Interviewer: What surface does this minibinder cover on its target, the CinA C-terminal domain-containing protein?

The target sequence is: MLDVPAALIAQMGSVSEEVAGAMATGALGSSNAHVAVSTTGIAGPTGAVPGKPVGTVCFGWANADTVHTERLVFSGDRRAVREQTVIHALQGLLRFIN

The 64-residue starting binder is: QNPVEFHLEYRFDKDLFSPLLRLYMKDGNPKEVKEEIEKAIEEAYKEFMEAIKEAEEEEEKEEQ

The two are predicted to dock like this:
């Protein structure tokens, strides 16, 4: 679907800027979309790993020329993490296409 | 009618959440379709927020 290499996921974890970037570029490659936004994150309450606490979310924004990634740690419960993720992804999309 | 379209994919796993959005701009000059882009983003926001609510309701039923 997104052509994210299994080895990348195994090396970096599914929640990583590297995987988020690969997801965004893969979403373009599998479609005729002009821009893609990807996210992968730990909404909790469990799922933390060393170096990636609950609330860790990685983003990818991509077009044909450029990929930008970002990692943030949001506070709050599962709902708050999910809502903040959507807001940040969409605000970042506006910045990315300007 | 709508020179800007989007397609959403998302997966809810208890601890993980992976929303994805593809944006399509017909003959896509973003300067010429800025208002439509903003409207599409508002609609994507609503759809994602409904999906989060539905996932939370399903998760609550599983915990009961």
């Amino acid at each position: 679907m997104l052509d994210v290499p299994a080895a990348l996921i195994a090396q970096m974890g599914s929640v990583s800027e590297e995987v988020a970037g690969a997801m965004a570029t893969g979403a373009l490659g599998s479609s005729n979309a002009h821009v893609a936004v990807s996210t992968t994150g730990i909404a909790g309450p469990t799922g933390a790993v060393p170096g990636k606490p609950v609330g860790t979310v990685c983003f990818g924004w991509a077009n044909a020329d450029t990929v930008h990634t970002e990692r943030l740690v949001f506070s709050g419960d599962r709902r708050a993490v999910r809502e903040q993720t959507v807001i940040h992804a969409l605000q970042g999309l506006l910045r990315f296409i300007n | 009618q709508n020179p800007v379209e989007f397609h959403l994919e998302y997966r809810f796993d208890k601890d993980l959440f992976s929303p994805l959005l593809r944006l399509y701009m017909k003959d896509g000059n973003p300067k010429e379709v800025k208002e439509e882009i903003e409207k599409a983003i508002e609609e994507a926001y609503k759809e994602f927020m409904e999906a989060i609510k539905e996932a939370e309701e399903e998760e609550e039923k599983e915990e009961q």

Designer: It covers an exposed strand edge and the neighboring helices. The binder's second strand pairs with the target backbone from His34 onward, while its helix lies along the target helix running from Arg78 to Ile97. All structures and outcomes here are computed predictions, not laboratory measurements.

Interviewer: Binder Phe12, on the first strand, rests against target Arg82. What does F12A do?

Designer: It ranks higher and becomes the incumbent, the design that mutations build on. Ala12 only grazes Arg82, and binder Phe17 leaves target Val86, so added contact does not explain the gain.

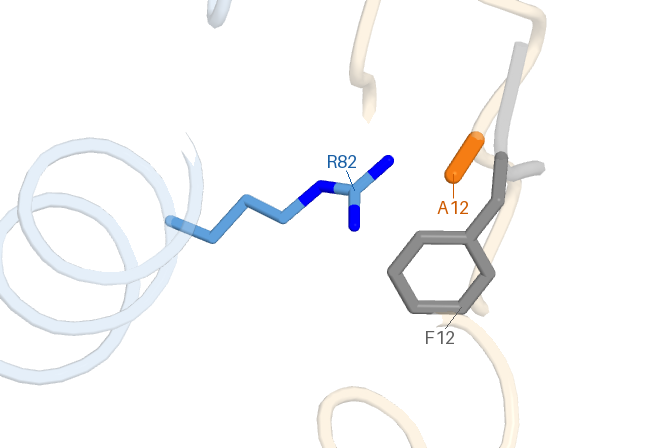
F12A beside target Arg82, with the old side chain gray, the new one orange and target residues blue. The close-ups each come from a single predicted structure, whose polar contacts are dashed; only those that persist from model to model count as bonds in the text.

Interviewer: What about L16T, L20F and M25L? On the pairing strand, Leu16 touches target Ile42, Leu20 target Leu2 and Ala27, and Met25 target His34.

Designer: Predicted affinity decreases sharply. Thr16 loses Ile42 and Phe20 trades Ala27 for target Ser38, while Leu25 keeps His34. Poorer hydrophobic fit may be responsible, though no mutation is isolated.

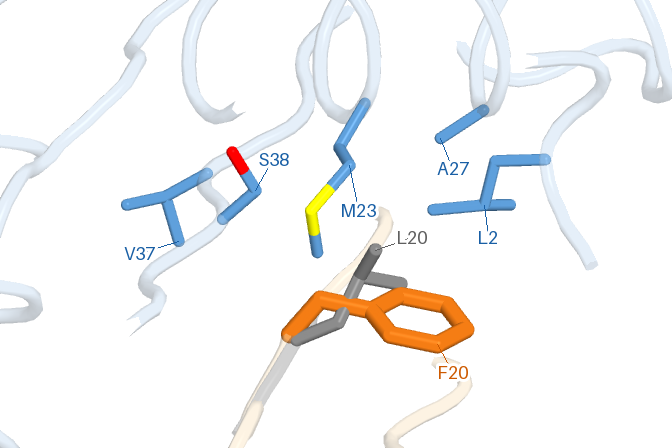
L20F near target Leu2, Ala27 and Ser38.

Interviewer: And S18L, Y45I and E59Q? Ser18 grazes target Thr40; on the helix, Tyr45 covers target Ile87 and Leu90, and Glu59 forms salt bridges with target Arg78 and Arg82.

Designer: This mutant ranks far lower. Leu18 packs against Thr40, but Ile45 loses Ile87, and neutral Gln59 offers only a hydrogen bond to Arg78. Losing the charge pairing probably contributes.

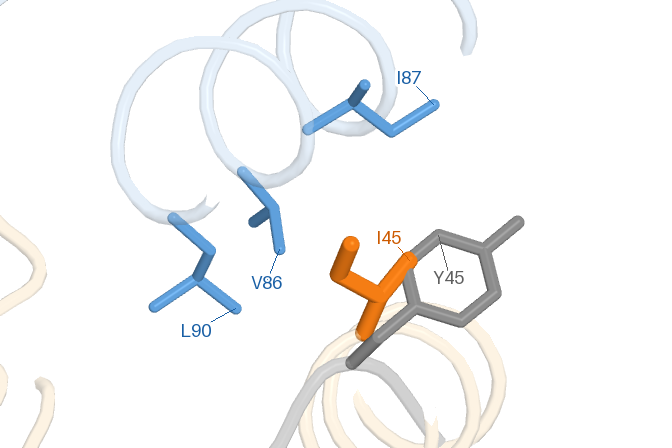
Y45I near target Val86, Ile87 and Leu90.

Interviewer: Take L21F, M25L and I37R. Leu21 pairs backbones with target Val37, Met25 meets target His34, and helical Ile37 touches target Ile97.

Designer: Together they are predicted to be severely damaging. Leu25 and Arg37 keep their partners, but Phe21 loses its backbone pairing, as does binder Asp15 with target Ala43 and Gly44. The bulky ring may push the strands apart.

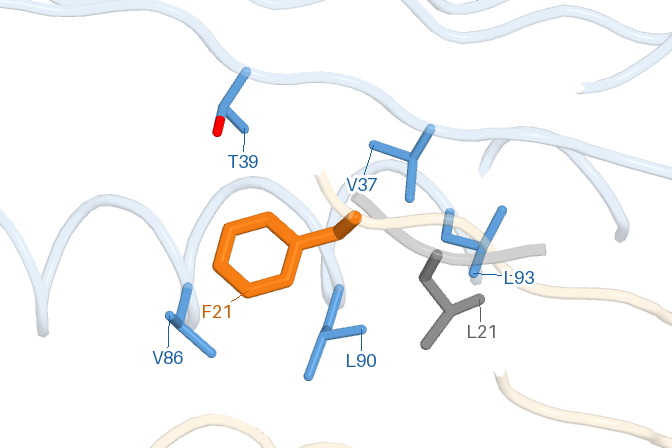
L21F among target Val37, Thr39 and Val86.

Interviewer: How do L21M, I37L and E59L fare? The old residues meet target Val37, Ile97 and the Arg78–Arg82 pair, respectively.

Designer: They rank far below the incumbent. Met21 preserves the pairing and Leu37 still touches Ile97, but Leu59 merely leans on Arg78. The missing salt bridges are again a plausible cost.

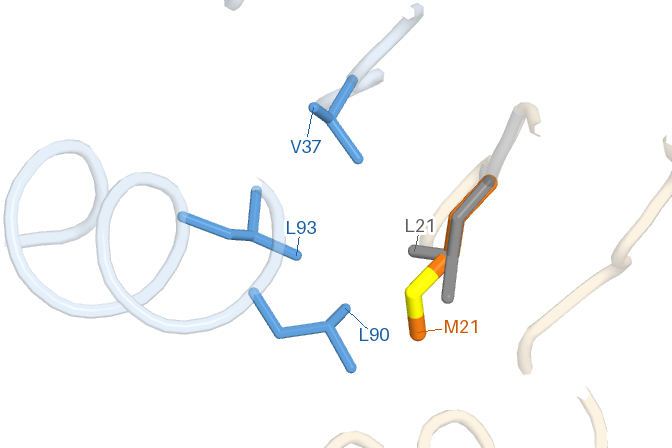
L21M near target Val37, Leu90 and Leu93.

Interviewer: What of L16S, R22F and I52Q? Leu16 touches target Ile42, strand residue Arg22 hydrogen-bonds to target Ala27, Ser30 and Ser31, and helical Ile52 meets target Arg82 and Glu83.

Designer: There is a large decrease in predicted affinity. Phe22 still packs, but its ring cannot supply arginine's hydrogen bonds. Ser16 loses Ile42 and Gln52 loses Glu83, so the damage may be shared.

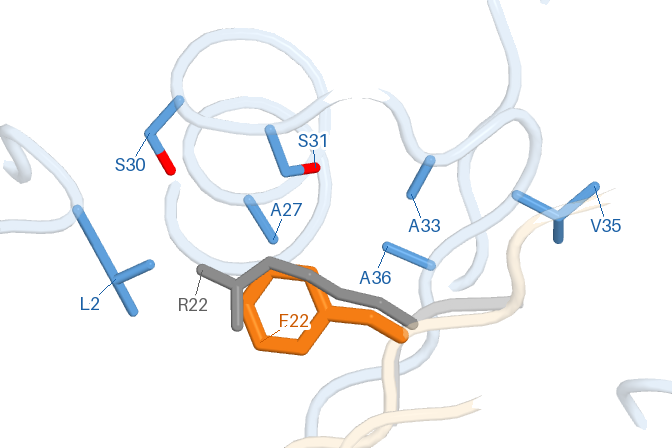
R22F near target Ala27, Ser30, Ser31 and Ala33.

Interviewer: Consider S18K, L21A and F48V. Ser18 grazes target Thr40, Leu21 sits against target Val37, and helical Phe48 covers target Val86 and Leu90.

Designer: The mutant ranks much lower, and the binder cannot be placed reliably. Shrinking two hydrophobic side chains could hollow out the interface, but there are no dependable contacts to confirm that.

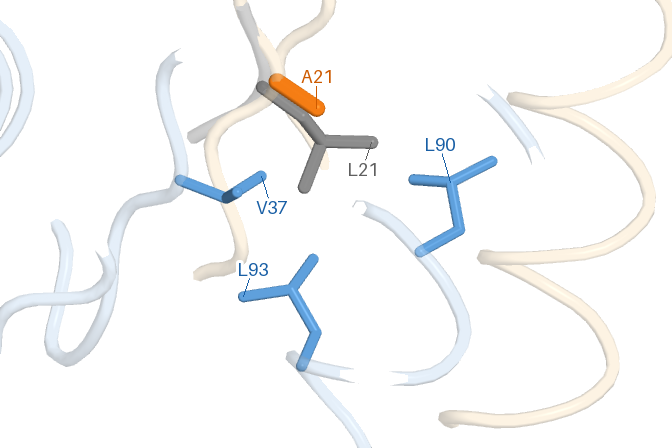
L21A near target Val37, Leu90 and Leu93.

Interviewer: And L23E, A44L and E59K? Leu23 pairs with target His34 and Val35, helical Ala44 brushes target Leu90, and Glu59 bridges target Arg78 and Arg82.

Designer: These are predicted to be very damaging, leaving the binding arrangement uncertain. Plausibly, Glu23 brings charge into a nonpolar patch while Lys59 repels the arginines.

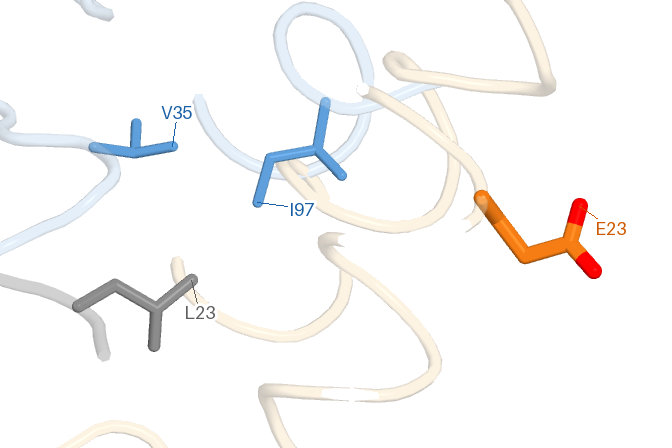
L23E laid onto the earlier design's pose, near target Val35 and Ile97.

Interviewer: Binder Ala12 has only glancing contact with target Arg82. What happens with A12L?

Designer: It ranks lower. Leu12 finds no stable partner, and binder Asp15 loses a hydrogen bond to the backbone of target Thr46. Since alanine beats both leucine and phenylalanine, a small side chain seems to suit this position.

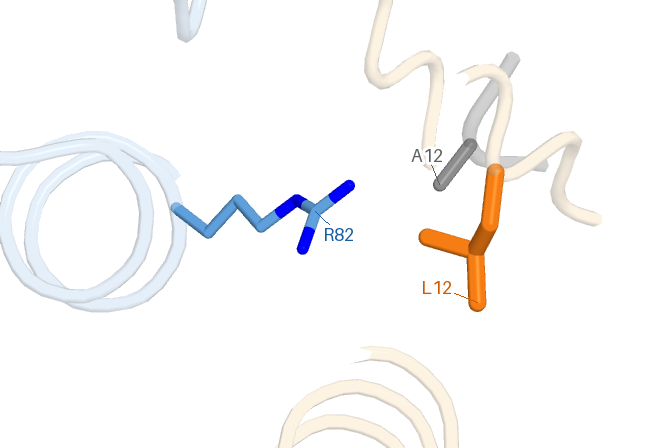
A12L beside target Arg82.

Interviewer: What about F17S, Y24I and Y45F? Phe17 pairs with target Gly41 and contacts target Ala43, Arg82 and Thr85. Tyr24 covers target Asn32 and Ala33, and Tyr45 target Ile87 and Leu90.

Designer: Predicted affinity decreases greatly. Ser17 loses both pairing and packing, Ile24 loses Asn32, and binder Asp15 loses its backbone pairing, although Phe45 keeps its partners. The Phe17 ring probably anchors this end of the strand.

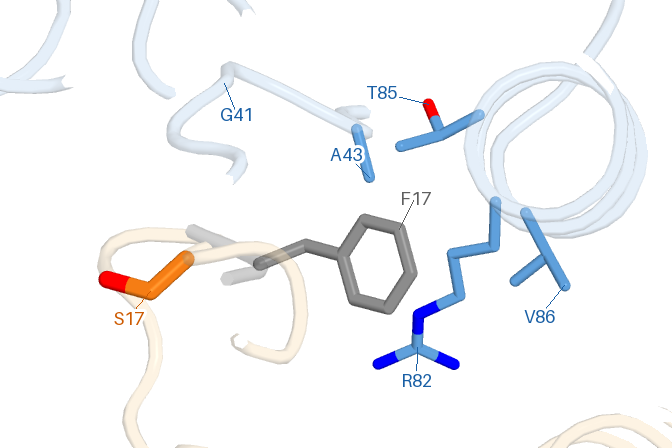
F17S among target Gly41, Ala43, Arg82 and Thr85.

Interviewer: In the binder loop, Lys14 skims target Gly44, Arg78 and Arg82. How does K14R do?

Designer: It is predicted to be damaging. Arg14 makes backbone hydrogen bonds to both target arginines, but its positive charge sits close to Arg78, and repulsion may outweigh those bonds.

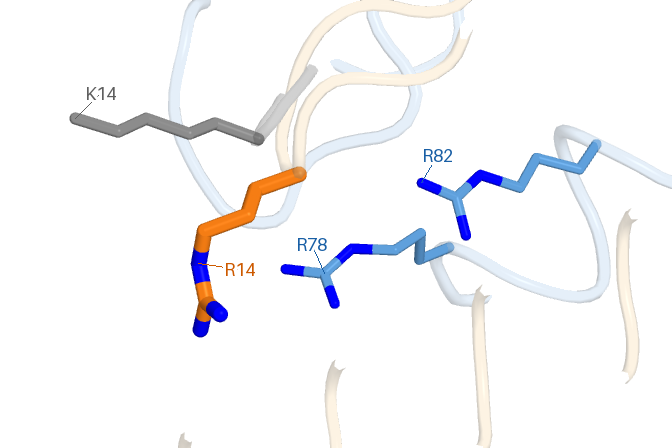
K14R beside target Arg78 and Arg82.

Interviewer: Lys34, on the binder helix, has no lasting target contact. And K34R?

Designer: It is predicted to be tolerated, ranking about level, so the incumbent stays. Arg34 just reaches target Leu94 and Asn98, apparently too lightly to matter.

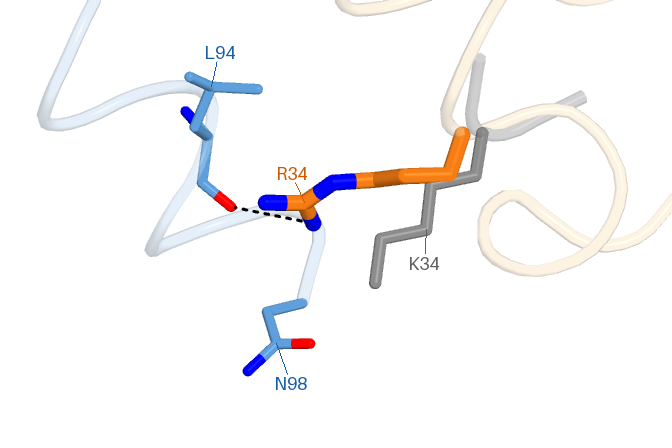
K34R near target Leu94 and Asn98.

Interviewer: Take L16H, M25I and I41V. Leu16 touches target Ile42, Met25 target His34, and helical Ile41 target Leu90, Leu93 and Leu94.

Designer: Predicted affinity increases, and all three join F12A in the incumbent. His16 makes only light contacts, Ile25 keeps His34, and Val41 gives up Leu93. Binder Lys14 gains a backbone hydrogen bond to target Arg78, but the contacts do not clearly explain the improvement.

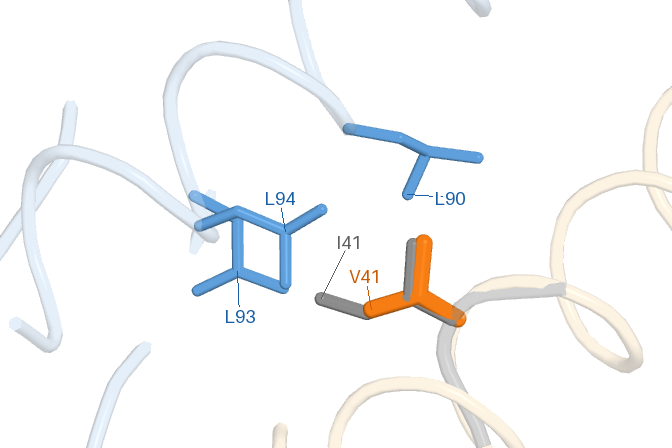
I41V near target Leu90, Leu93 and Leu94.

Interviewer: What of H16M, L21Y and E38Q? His16 brushes target Ile42 and its surroundings, Leu21 pairs with target Val37, and helical Glu38 grazes target Leu94.

Designer: This mutant ranks far lower. Contacts at the mutated sites change little, but binder Lys14 loses its bond to target Arg78, Phe17 leaves target Val57, and Pro30 leaves target Ile97. Accommodating tyrosine may shift the binder.

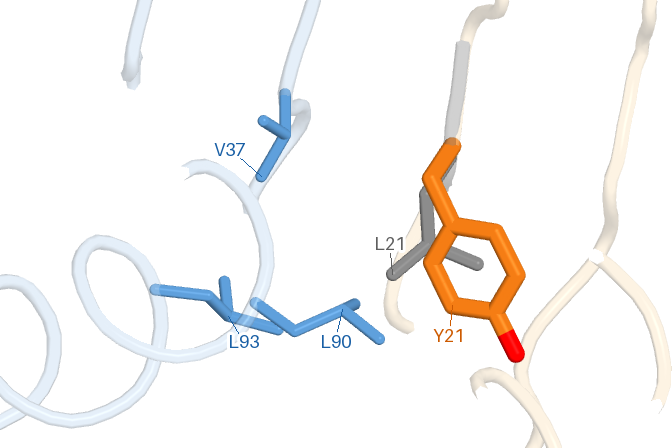
L21Y near target Val37, Leu90 and Leu93.

Interviewer: And L23D, I37M and M49H? Leu23 pairs with target His34 and Val35, Ile37 meets target Ile97, and helical Met49 touches target Glu83 and Val86.

Designer: Modelled affinity decreases steeply, and no trustworthy complex emerges. As with glutamate, burying an acid at position 23 may be costly, though neither appears alone.

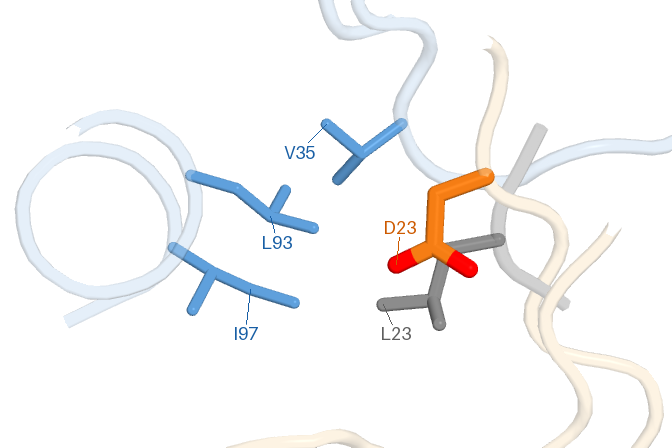
L23D laid onto the earlier design's pose, near target Val35, Leu93 and Ile97.

Interviewer: Consider R22V, Y24E and Y45K. Arg22 bonds to target Ala27, Ser30 and Ser31, Tyr24 covers target Asn32 and Ala33, and Tyr45 target Ile87 and Leu90.

Designer: The combination ranks lower. Val22 packs against target Ala27, Ala33 and Ala36 without those hydrogen bonds, Glu24 retains only Asn32, and Lys45 only Leu90. New packing apparently fails to repay the losses.

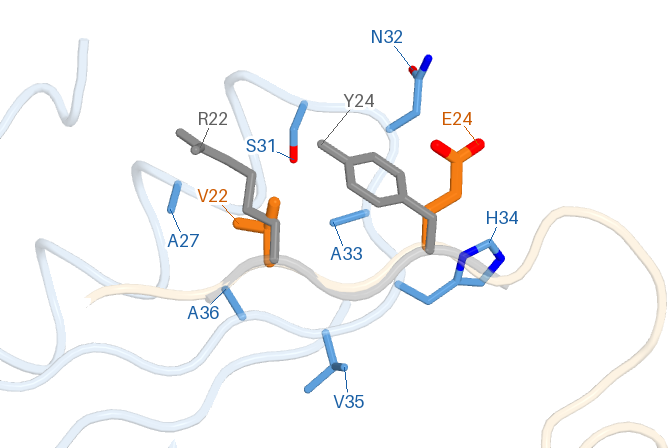
R22V and Y24E near target Ala27, Ser31, Asn32 and Ala33.

Interviewer: How about P19M, P30I and K34R? Pro19 pairs with target Thr39; on the helix, Pro30 touches target Ile97 and Lys34 now grazes target Asn98.

Designer: They are predicted to be advantageous, and all are kept. Met19 retains the pairing and reaches target Val86, Ile30 stays on Ile97, and Arg34 hydrogen-bonds to Asn98. Extra hydrophobic packing may help. K34R alone is neutral in the earlier background, which hints at the proline replacements or a combined effect.

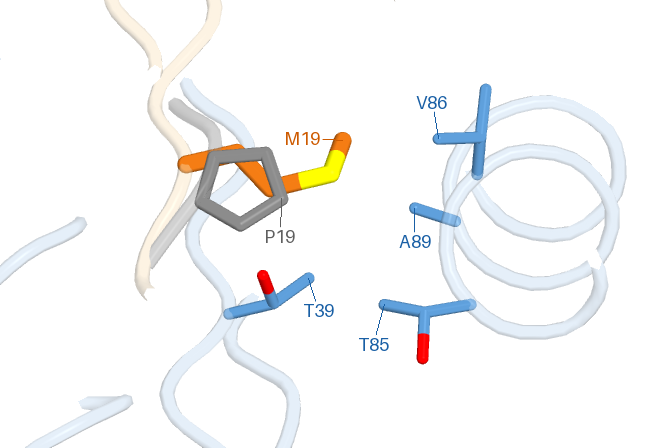
P19M among target Thr39, Thr85, Val86 and Ala89.

Interviewer: Which design ranks highest overall?

Designer: The one carrying F12A, L16H, P19M, M25I, P30I, K34R and I41V, which ranks far above the start.

Its sequence is: QNPVEFHLEYRADKDHFSMLLRLYIKDGNIKEVREEIEKAVEEAYKEFMEAIKEAEEEEEKEEQ

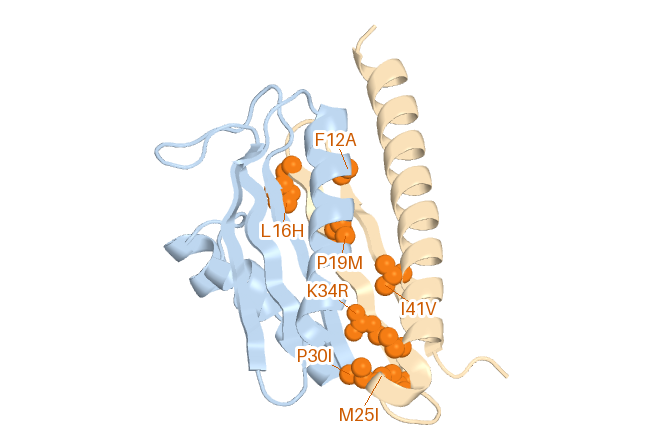
The final complex, with the target pale blue, the binder pale orange and side chains that differ from the start as orange spheres.

Interviewer: What does this target want from a binder?

Designer: The predictions favor a strand paired along target His34 to Gly41, with binder Asp15 holding the loop beyond. On that binder strand, they favor an aromatic anchor at 17, leucines at 20, 21 and 23, and a hydrogen-bonding arginine at 22, with methionine fitting at 19. On the binder helix, they favor hydrophobic side chains at 37, 41, 45 and 48 against the target face from Val86 to Ile97, and acids at 56 and 59 opposite target Arg79, Arg78 and Arg82.

Single mutations argue against bulk at binder position 12 and arginine at 14. Combined mutations suggest, less directly, avoiding aromatic or tiny residues at 21, acids at 23, and loss of the negative charge at 59.